# Side-chain recognition of APE_1986.1 by a nanobody

The site on APE_1986.1, an uncharacterized protein from Aeropyrum pernix, poses a mixed chemical problem. A helix presents a tryptophan among charged residues, then gives way to a short tail ending in aspartate. A binder must cover the aromatic ring while satisfying polar groups that would otherwise bond to water.

Target sequence: MRALIFGRFQPFHKGHLSIVKWAFERGYSELVFLVGMASENYTPRNPFTAGERIEMIRLSFLDAGLPLEKAITATIRTLETSIGSVYYVLSYVPRVDTILTRNPVIAKIFLDAGVNVERPPLFNRDEWRGEKIRMWIARGDDRWRSTVTPSTARFIEEIGGVERIRWSLASD

Starting nanobody: QLQLVESGGGLVQAGGSLRLSCTASGSTYKMGWFRQGPGKEREFVAVINVDSGSTYYVDSVKGRFTISRDNAKNTLYLQMNSLKSEDTAVYYCAANPGSNPYRLYWGKGTRVTVSS

Co-folded model of the target and the binder:
């Protein structure tokens, strides 16, 4: 039984990983990660490339002792909230049985298209939000390191991700 | 292709001031400063958006360093005040052109030494 997780993953953080662990405990055998806004990178909202975000998913699985063979990754250029195109989204992924989402608009669109939907639990979320994590990285606030897995934190530093986020903040 | 030439580095006593300059050979979108201290990785200092004037600074230099630009001269400045020994580094100018905003070009660097 395959579940779809559709998001930007900017970065992939412990909130995402908590949903992954819950999904395996729920009885899903494989997870499909659809990386949205895949062509946007080096921007304030999307600093990391799609490939880098896929690497973060892999590193998070390894740090958590989760089997890599149960993770399938795919990319799509559009936002997850692009209306009227469940078929378009599904054309970018292998077969999925259920979408995991807490977004009520996404849930309704997929339900109306005949796709199963499940709402994962709300984990404690104040610090496990992409925008907040990116803000902490920019400010040099070390709390961001605890929001991702250790290997993900090292990866962000090794690719120059801290400086990349800072450079992006001289906004248009 | 885009060439960046830094100047203004030198030896200065702690508490002193120094102004770095960087002249670009063509049009730029963002320009900024990085530095590399002895035995350290290159690190971000400050950036300016050429058109909007928006800036961002690393926390360790806020209130002491000012990034600015003279558009007529296509020249970037870094005014460094209240210098500390920790500011000792080779300072690199960096920029990306408007025609290719994804590629960052680098100068050769200018050395700043802050003596106690």
């Amino acid at each position: 039984m395959r579940a779809l997780i559709f998001g930007r993953f900017q970065p992939f953080h412990k909130g995402h990983l908590s949903i992954v662990k819950w999904a395996f405990e729920r009885g899903y055998s494989e997870l499909v990660f659809l990386v949205g806004m895949a062509s946007e990178n080096y921007t304030p909202r999307n600093p990391f490339t799609a490939g880098e975000r896929i690497e973060m998913i892999r590193l998070s699985f390894l740090d958590a002792g989760l089997p890599l063979e149960k993770a399938i990754t795919a990319t799509i250029r559009t936002l997850e909230t692009s209306i009227g195109s469940v078929y378009y989204v599904l054309s970018y992924v292998p077969r999925v049985d259920t979408i995991l989402t807490r977004n009520p608009v996404i849930a309704k669109i997929f339900l109306d298209a005949g796709v199963n939907v499940e709402r994962p639990p709300l984990f404690n979320r104040d610090e496990w939000r992409g925008e907040k994590i990116r803000m902490w990285i920019a400010r040099g606030d070390d709390r961001w390191r605890s929001t991702v897995t250790p290997s993900t934190a090292r990866f962000i530093e090794e690719i120059g991700g801290v400086e990349r986020i800072r450079w992006s903040l001289a906004s248009d | 292709q885009l060439q960046l030439v830094e100047s203004g580095g030198g030896l200065v006593q702690a508490g002193g001031s120094l102004r770095l300059s960087c002249t670009a050979s063509g049009s730029t979108y963002k320009m900024g400063w990085f530095r590399q201290g002895p035995g350290k990785e290159r690190e971000f200092v400050a950036v300016i958006n050429v058109d909007s004037g928006s800036t961002y600074y690393v926390d360790s230099v806020k209130g002491r360093f000012t990034i600015s630009r003279d558009n007529a001269k296509n020249t970037l400045y870094l005014q460094m005040n209240s210098l500390k020994s920790e500011d000792t580094a080779v300072y690199y100018c960096a920029a990306n052109p408007g025609s290719n905003p994804y590629r960052l070009y680098w100068g050769k660097g200018t050395r700043v030494t802050v003596s106690s």

All structures here are modelled, and all binding outcomes are computed from them rather than measured. Numbering runs sequentially along each chain, without an antibody scheme.

Initially, binder residues K30, F34, V47, A94 and L104 surround the target's W167. Binder Y29, N49, S52 and S54 hydrogen-bond to the target's tail, A170 to D172.

## 1. N96→E

As a variant of the starting design, N96→E is predicted to be a far weaker binder. N96, in the binder's third binding loop (CDR3), only grazes target W167. The glutamate variant cannot be placed reliably, so contacts offer no explanation, and the starting design stands.

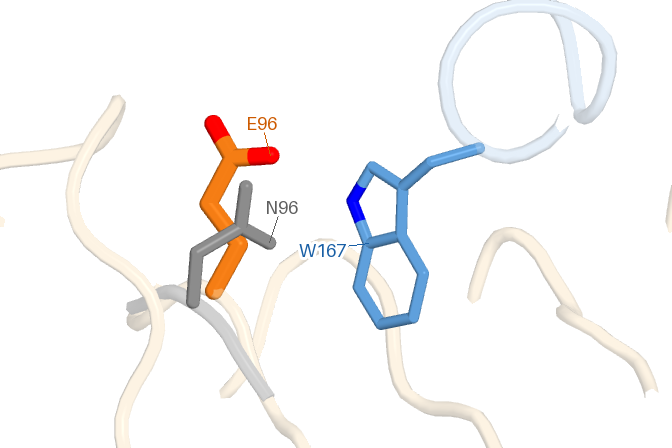
N96→E beside target W167, overlaid on the earlier pose, with the old side chain gray, the new orange and target residues blue. These views use one predicted model apiece and draw its polar contacts as dashes; the text goes by what most predictions agree on, which may be fewer bonds.

## 2. D51→R and N96→E

As a result of D51→R and N96→E, much predicted affinity is gained, and both are carried forward. E96 lies against target W167 and hydrogen-bonds to it, while binder K30 stops resting on target A170. Only D51→R, in CDR2, distinguishes this step from the first, yet neither residue at 51 contacts the target steadily. Its benefit is presumably indirect, perhaps offsetting the added negative charge.

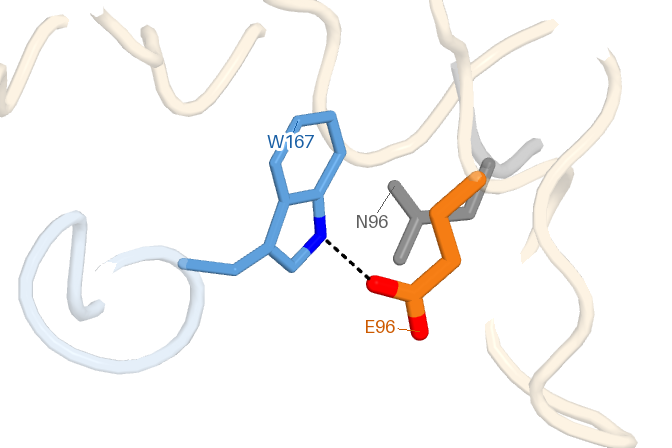
N96→E with target W167.

## 3. M31→L, N49→D and Y102→K

There is reason to expect that M31→L, N49→D and Y102→K make binding far weaker than in the best design so far. Previously, M31 brushes target W167, N49 hydrogen-bonds to the tail, and Y102 meets target Y42. The variant has no dependable placement. D49 might repel target D172, but its effect is not isolated.

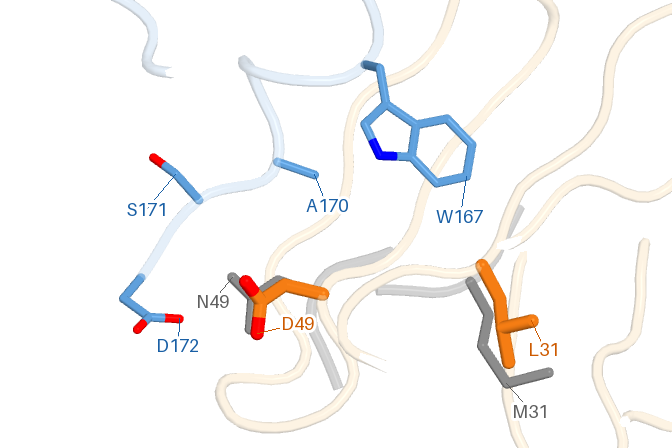
N49→D and M31→L with target W167, A170, S171 and D172.

## 4. A94→Q

Computed against the best design so far, A94→Q is strongly negative for binding. The alanine methyl, at the base of CDR3, sits against target W167. Glutamine leaves the complex poorly defined, plausibly because it is too long for this space.

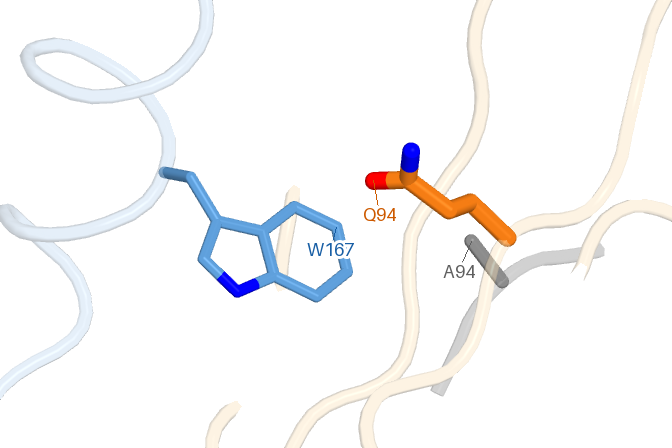
A94→Q with target W167.

## 5. A94→F and E96→L

Relative to the best design so far, A94→F with E96→L is predicted to be far worse. Both original residues contact target W167, whereas the variant's position is uncertain. Although hydrophobic groups often suit tryptophan, phenylalanine may crowd it, and leucine's side chain cannot hydrogen-bond.

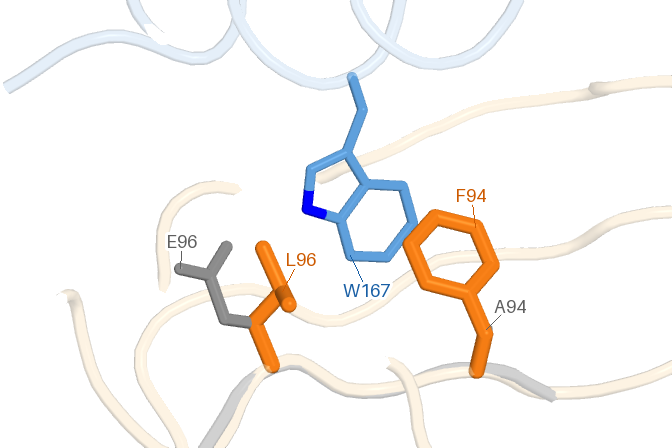
E96→L and A94→F with target W167, overlaid on the earlier pose.

## 6. Y29→A, N49→T and E96→R

The variant with Y29→A, N49→T and E96→R is modelled to engage the target far less strongly than the best design so far. The replaced side chains hydrogen-bond to target D172, A170 and W167, and no clear arrangement succeeds them. Disturbing the hold on both tail and helix may be responsible.

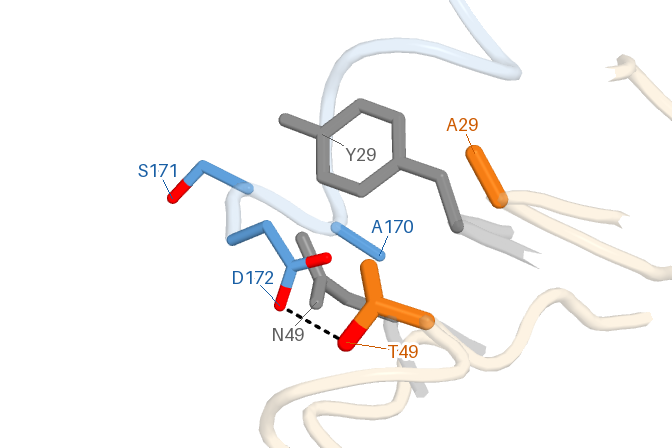
N49→T and Y29→A with target A170, S171 and D172.

## 7. S52→N, Y56→M and Y102→F

With S52→N, Y56→M and Y102→F, the design is a far weaker predicted binder. S52 had bonded to the target's S171 backbone, and Y102 had met target Y42. Y56, just beyond CDR2, had bonded to the target's A138 backbone while covering R166 and L169. Methionine lacks its ring and hydroxyl, a possible cause, though the new contacts are unresolved.

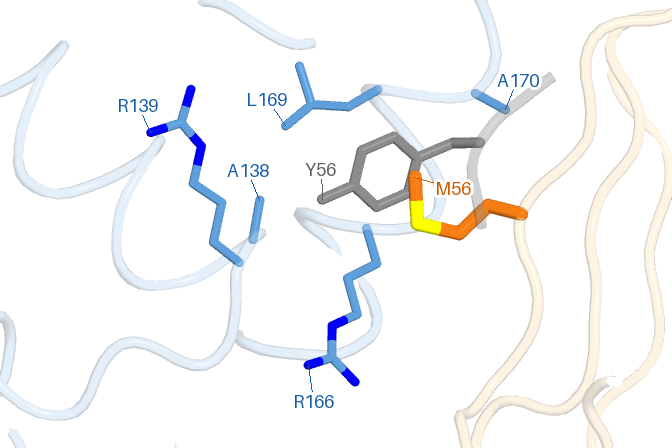
Y56→M with target A138, R139, R166, L169 and A170.

## 8. M31→Y and V47→Y

As a result of M31→Y and V47→Y, much computed affinity is lost. Framework residue V47 fits against target W167 and A170, while M31 scarcely reaches W167. No convincing complex emerges, perhaps because the added rings overfill this region.

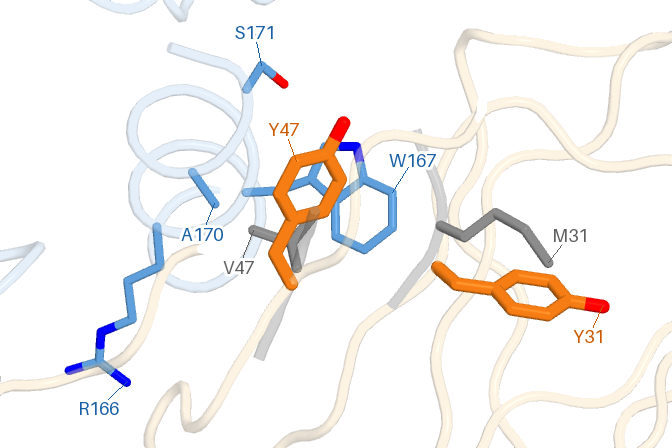
V47→Y and M31→Y with target R166, W167, A170 and S171.

## 9. Y29→F, Y56→H and Y102→S

Y29→F, Y56→H and Y102→S are expected to make binding far weaker. Y29, in CDR1, and Y56 had hydrogen-bonded to target D172 and A138 respectively, and Y102 had touched target Y42. Phenylalanine lacks the hydroxyl, and histidine and serine have less reach. Any of these could matter, since the variant's placement is unreliable.

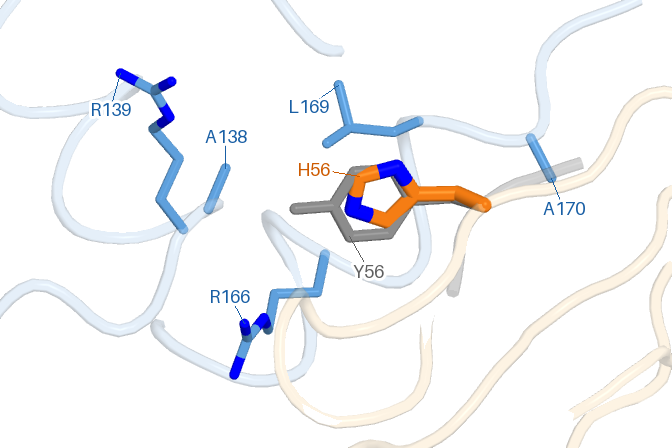
Y56→H with target A138, R139, R166, L169 and A170.

## 10. Y102→P

Computed against the best design so far, Y102→P is positive for binding and is retained. Proline rests against target Y42 as tyrosine did, so this contact needs no aromatic partner. The contacts do not explain the gain, but proline's restricted backbone may steady CDR3.

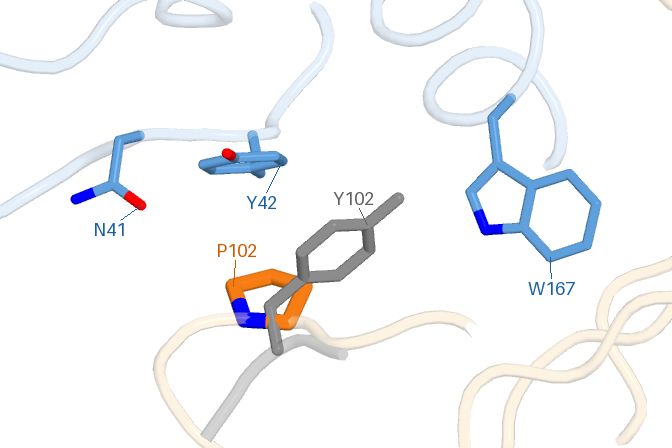
Y102→P with target N41, Y42 and W167.

## 11. E96→D

Relative to the best design so far, E96→D is predicted to be roughly equivalent, and E96 stays. The shorter aspartate still lies against target W167 but loses the hydrogen bond, suggesting that this bond contributes little.

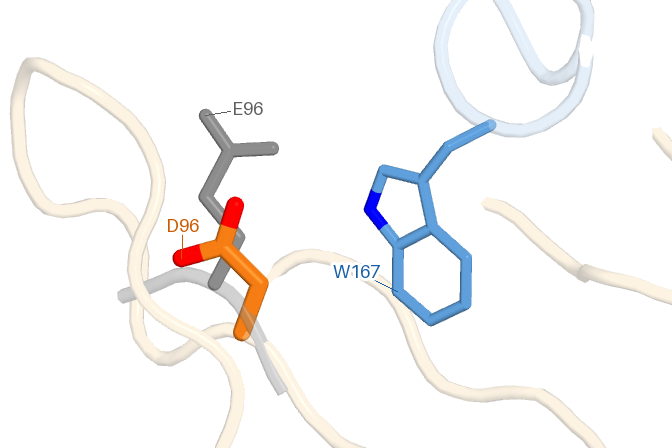
E96→D with target W167.

## 12. N49→L

The N49→L variant is modelled to engage the target far less strongly. From CDR2, N49 hydrogen-bonds to target D172 and the A170 backbone, whereas leucine yields no trustworthy placement. Because leucine is similar in size but nonpolar, this single replacement suggests that the tail needs the amide's bonds.

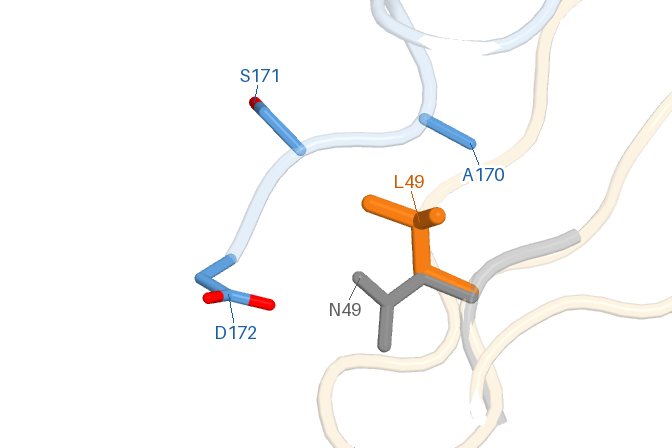
N49→L with target A170, S171 and D172, overlaid on the earlier pose.

## 13. T55→G

As a variant of the best design so far, T55→G is a far weaker predicted binder. T55 only skims target A170, and glycine makes no steady contact. Elsewhere, binder Y29 and K30 lose their hydrogen bonds to target D172 and A170 respectively, and binder S54 leaves A170. Glycine's flexibility may loosen the strand following CDR2 and shift the fit.

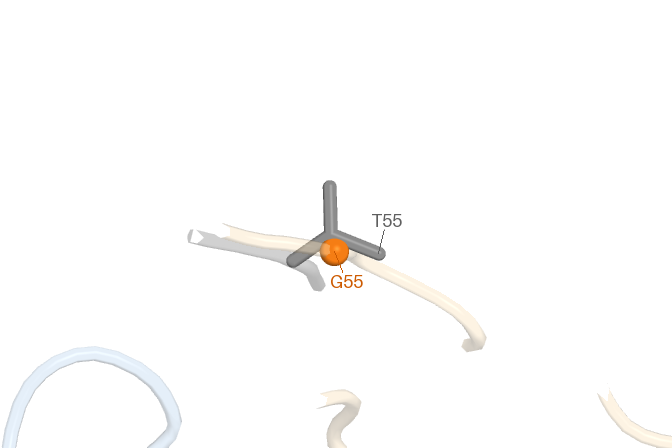
T55→G, with the old binder overlaid on the new pose and no target residue near enough to draw.

## 14. P97→V, G98→R and L104→K

As a result of P97→V, G98→R and L104→K, predicted affinity is gained, and all three CDR3 replacements are kept. R98 forms a salt bridge with target D172 where glycine had no lasting contact. K104 preserves leucine's contact with target W167, as lysine's long hydrocarbon stem allows, and position 97 remains unengaged. The salt bridge is a plausible contributor, but this step cannot apportion credit.

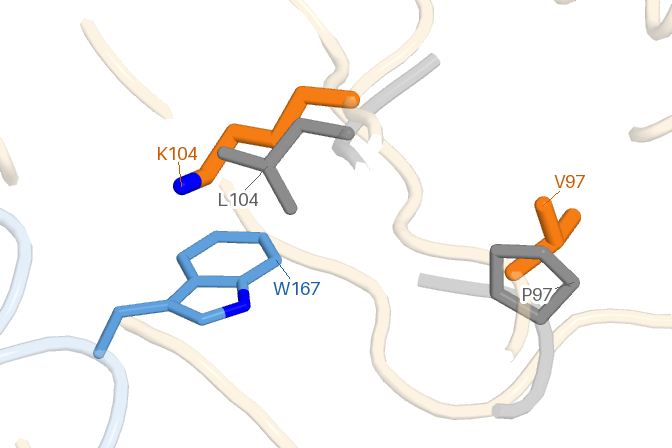
L104→K and P97→V with target W167.

## 15. G32→F, N49→Y and S52→D

There is reason to expect that G32→F, N49→Y and S52→D make binding far weaker. G32 lies at the edge of target W167, while N49 and S52 bond to the tail. The variant finds no well-defined orientation, possibly through added bulk or repulsion between D52 and target D172.

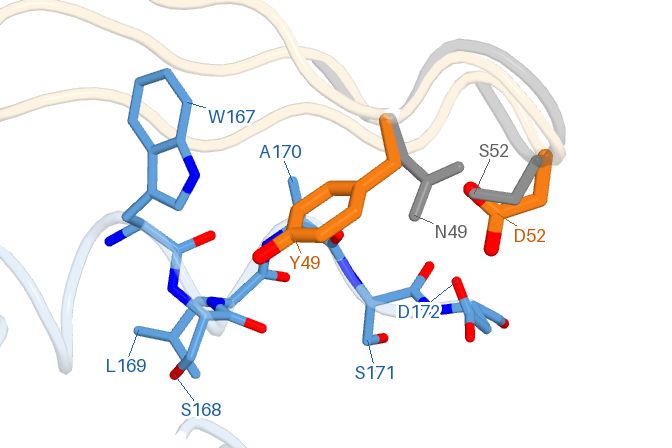
N49→Y and S52→D with target W167 through D172, overlaid on the earlier pose.

## 16. V47→M, T55→I and E96→I

The computed outcome of V47→M, T55→I and E96→I is strongly negative for binding. V47 and E96 had flanked target W167, with T55 lightly touching target L169 and A170. The new contacts are indeterminate, though crowding or lost polarity could contribute.

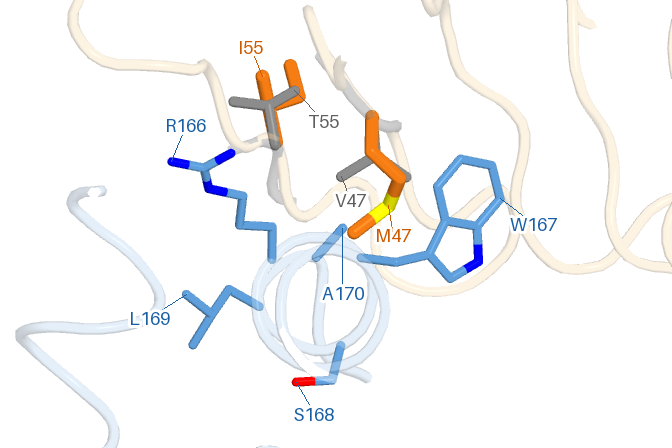
V47→M and T55→I with target R166 through A170, overlaid on the earlier pose.

## 17. S99→P

Relative to the best design so far, S99→P is predicted to be about equivalent and is not adopted. Neither residue at this CDR3 position holds a target contact. The salt bridge from binder R98 to target D172 disappears without evident cost, which cautions against crediting it alone for step 14.

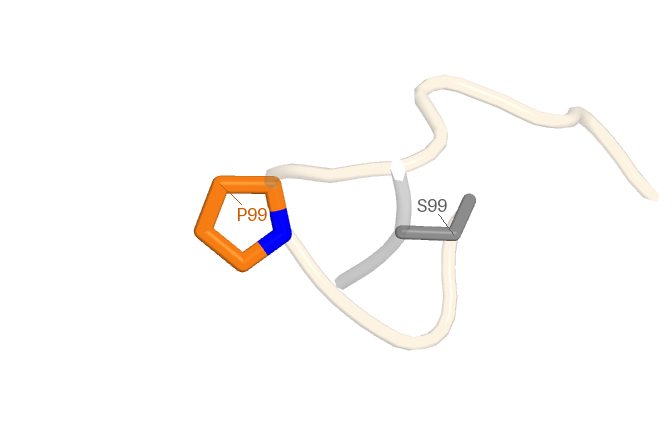
S99→P, with the old binder overlaid on the new pose and no target residue near enough to draw.

## The final design and what the target favors

The best design overall comes from step 14 and carries D51→R, N96→E, P97→V, G98→R, Y102→P and L104→K. It is predicted to bind far better than the start, with a confidently modelled interface.

Final sequence: QLQLVESGGGLVQAGGSLRLSCTASGSTYKMGWFRQGPGKEREFVAVINVRSGSTYYVDSVKGRFTISRDNAKNTLYLQMNSLKSEDTAVYYCAAEVRSNPPRKYWGKGTRVTVSS

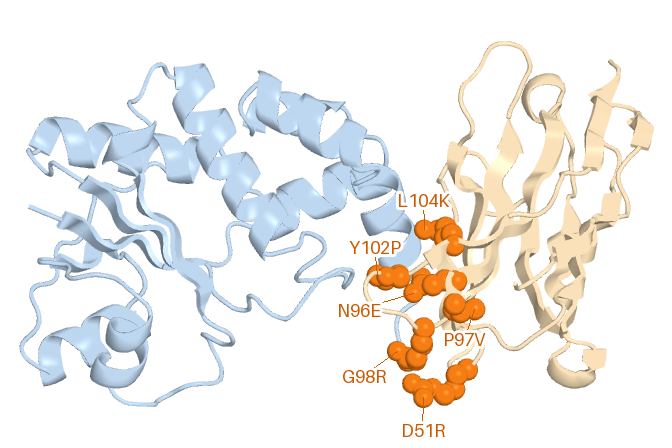
The final complex, with the target pale blue, the binder pale orange and side chains that differ from the start as orange spheres.

The predictions favor a close enclosure of target W167 by binder K30, F34, F44 and K104, with compact side chains at 47 and especially 94. Either acidic residue serves at 96, although glutamate is favored only alongside R51. Proline is preferred to tyrosine at 102, and V97, R98 and K104 are favored as a group.

For the target's tail, the predictions favor hydrogen-bonding partners: most clearly N49, accompanied by Y29, S52 and S54. T55 appears to support this arrangement, while Y56 reaches the target's A138 backbone. They disfavor a nonpolar residue at 49, glycine at 55, and added bulk at the close-fitting positions around the tryptophan.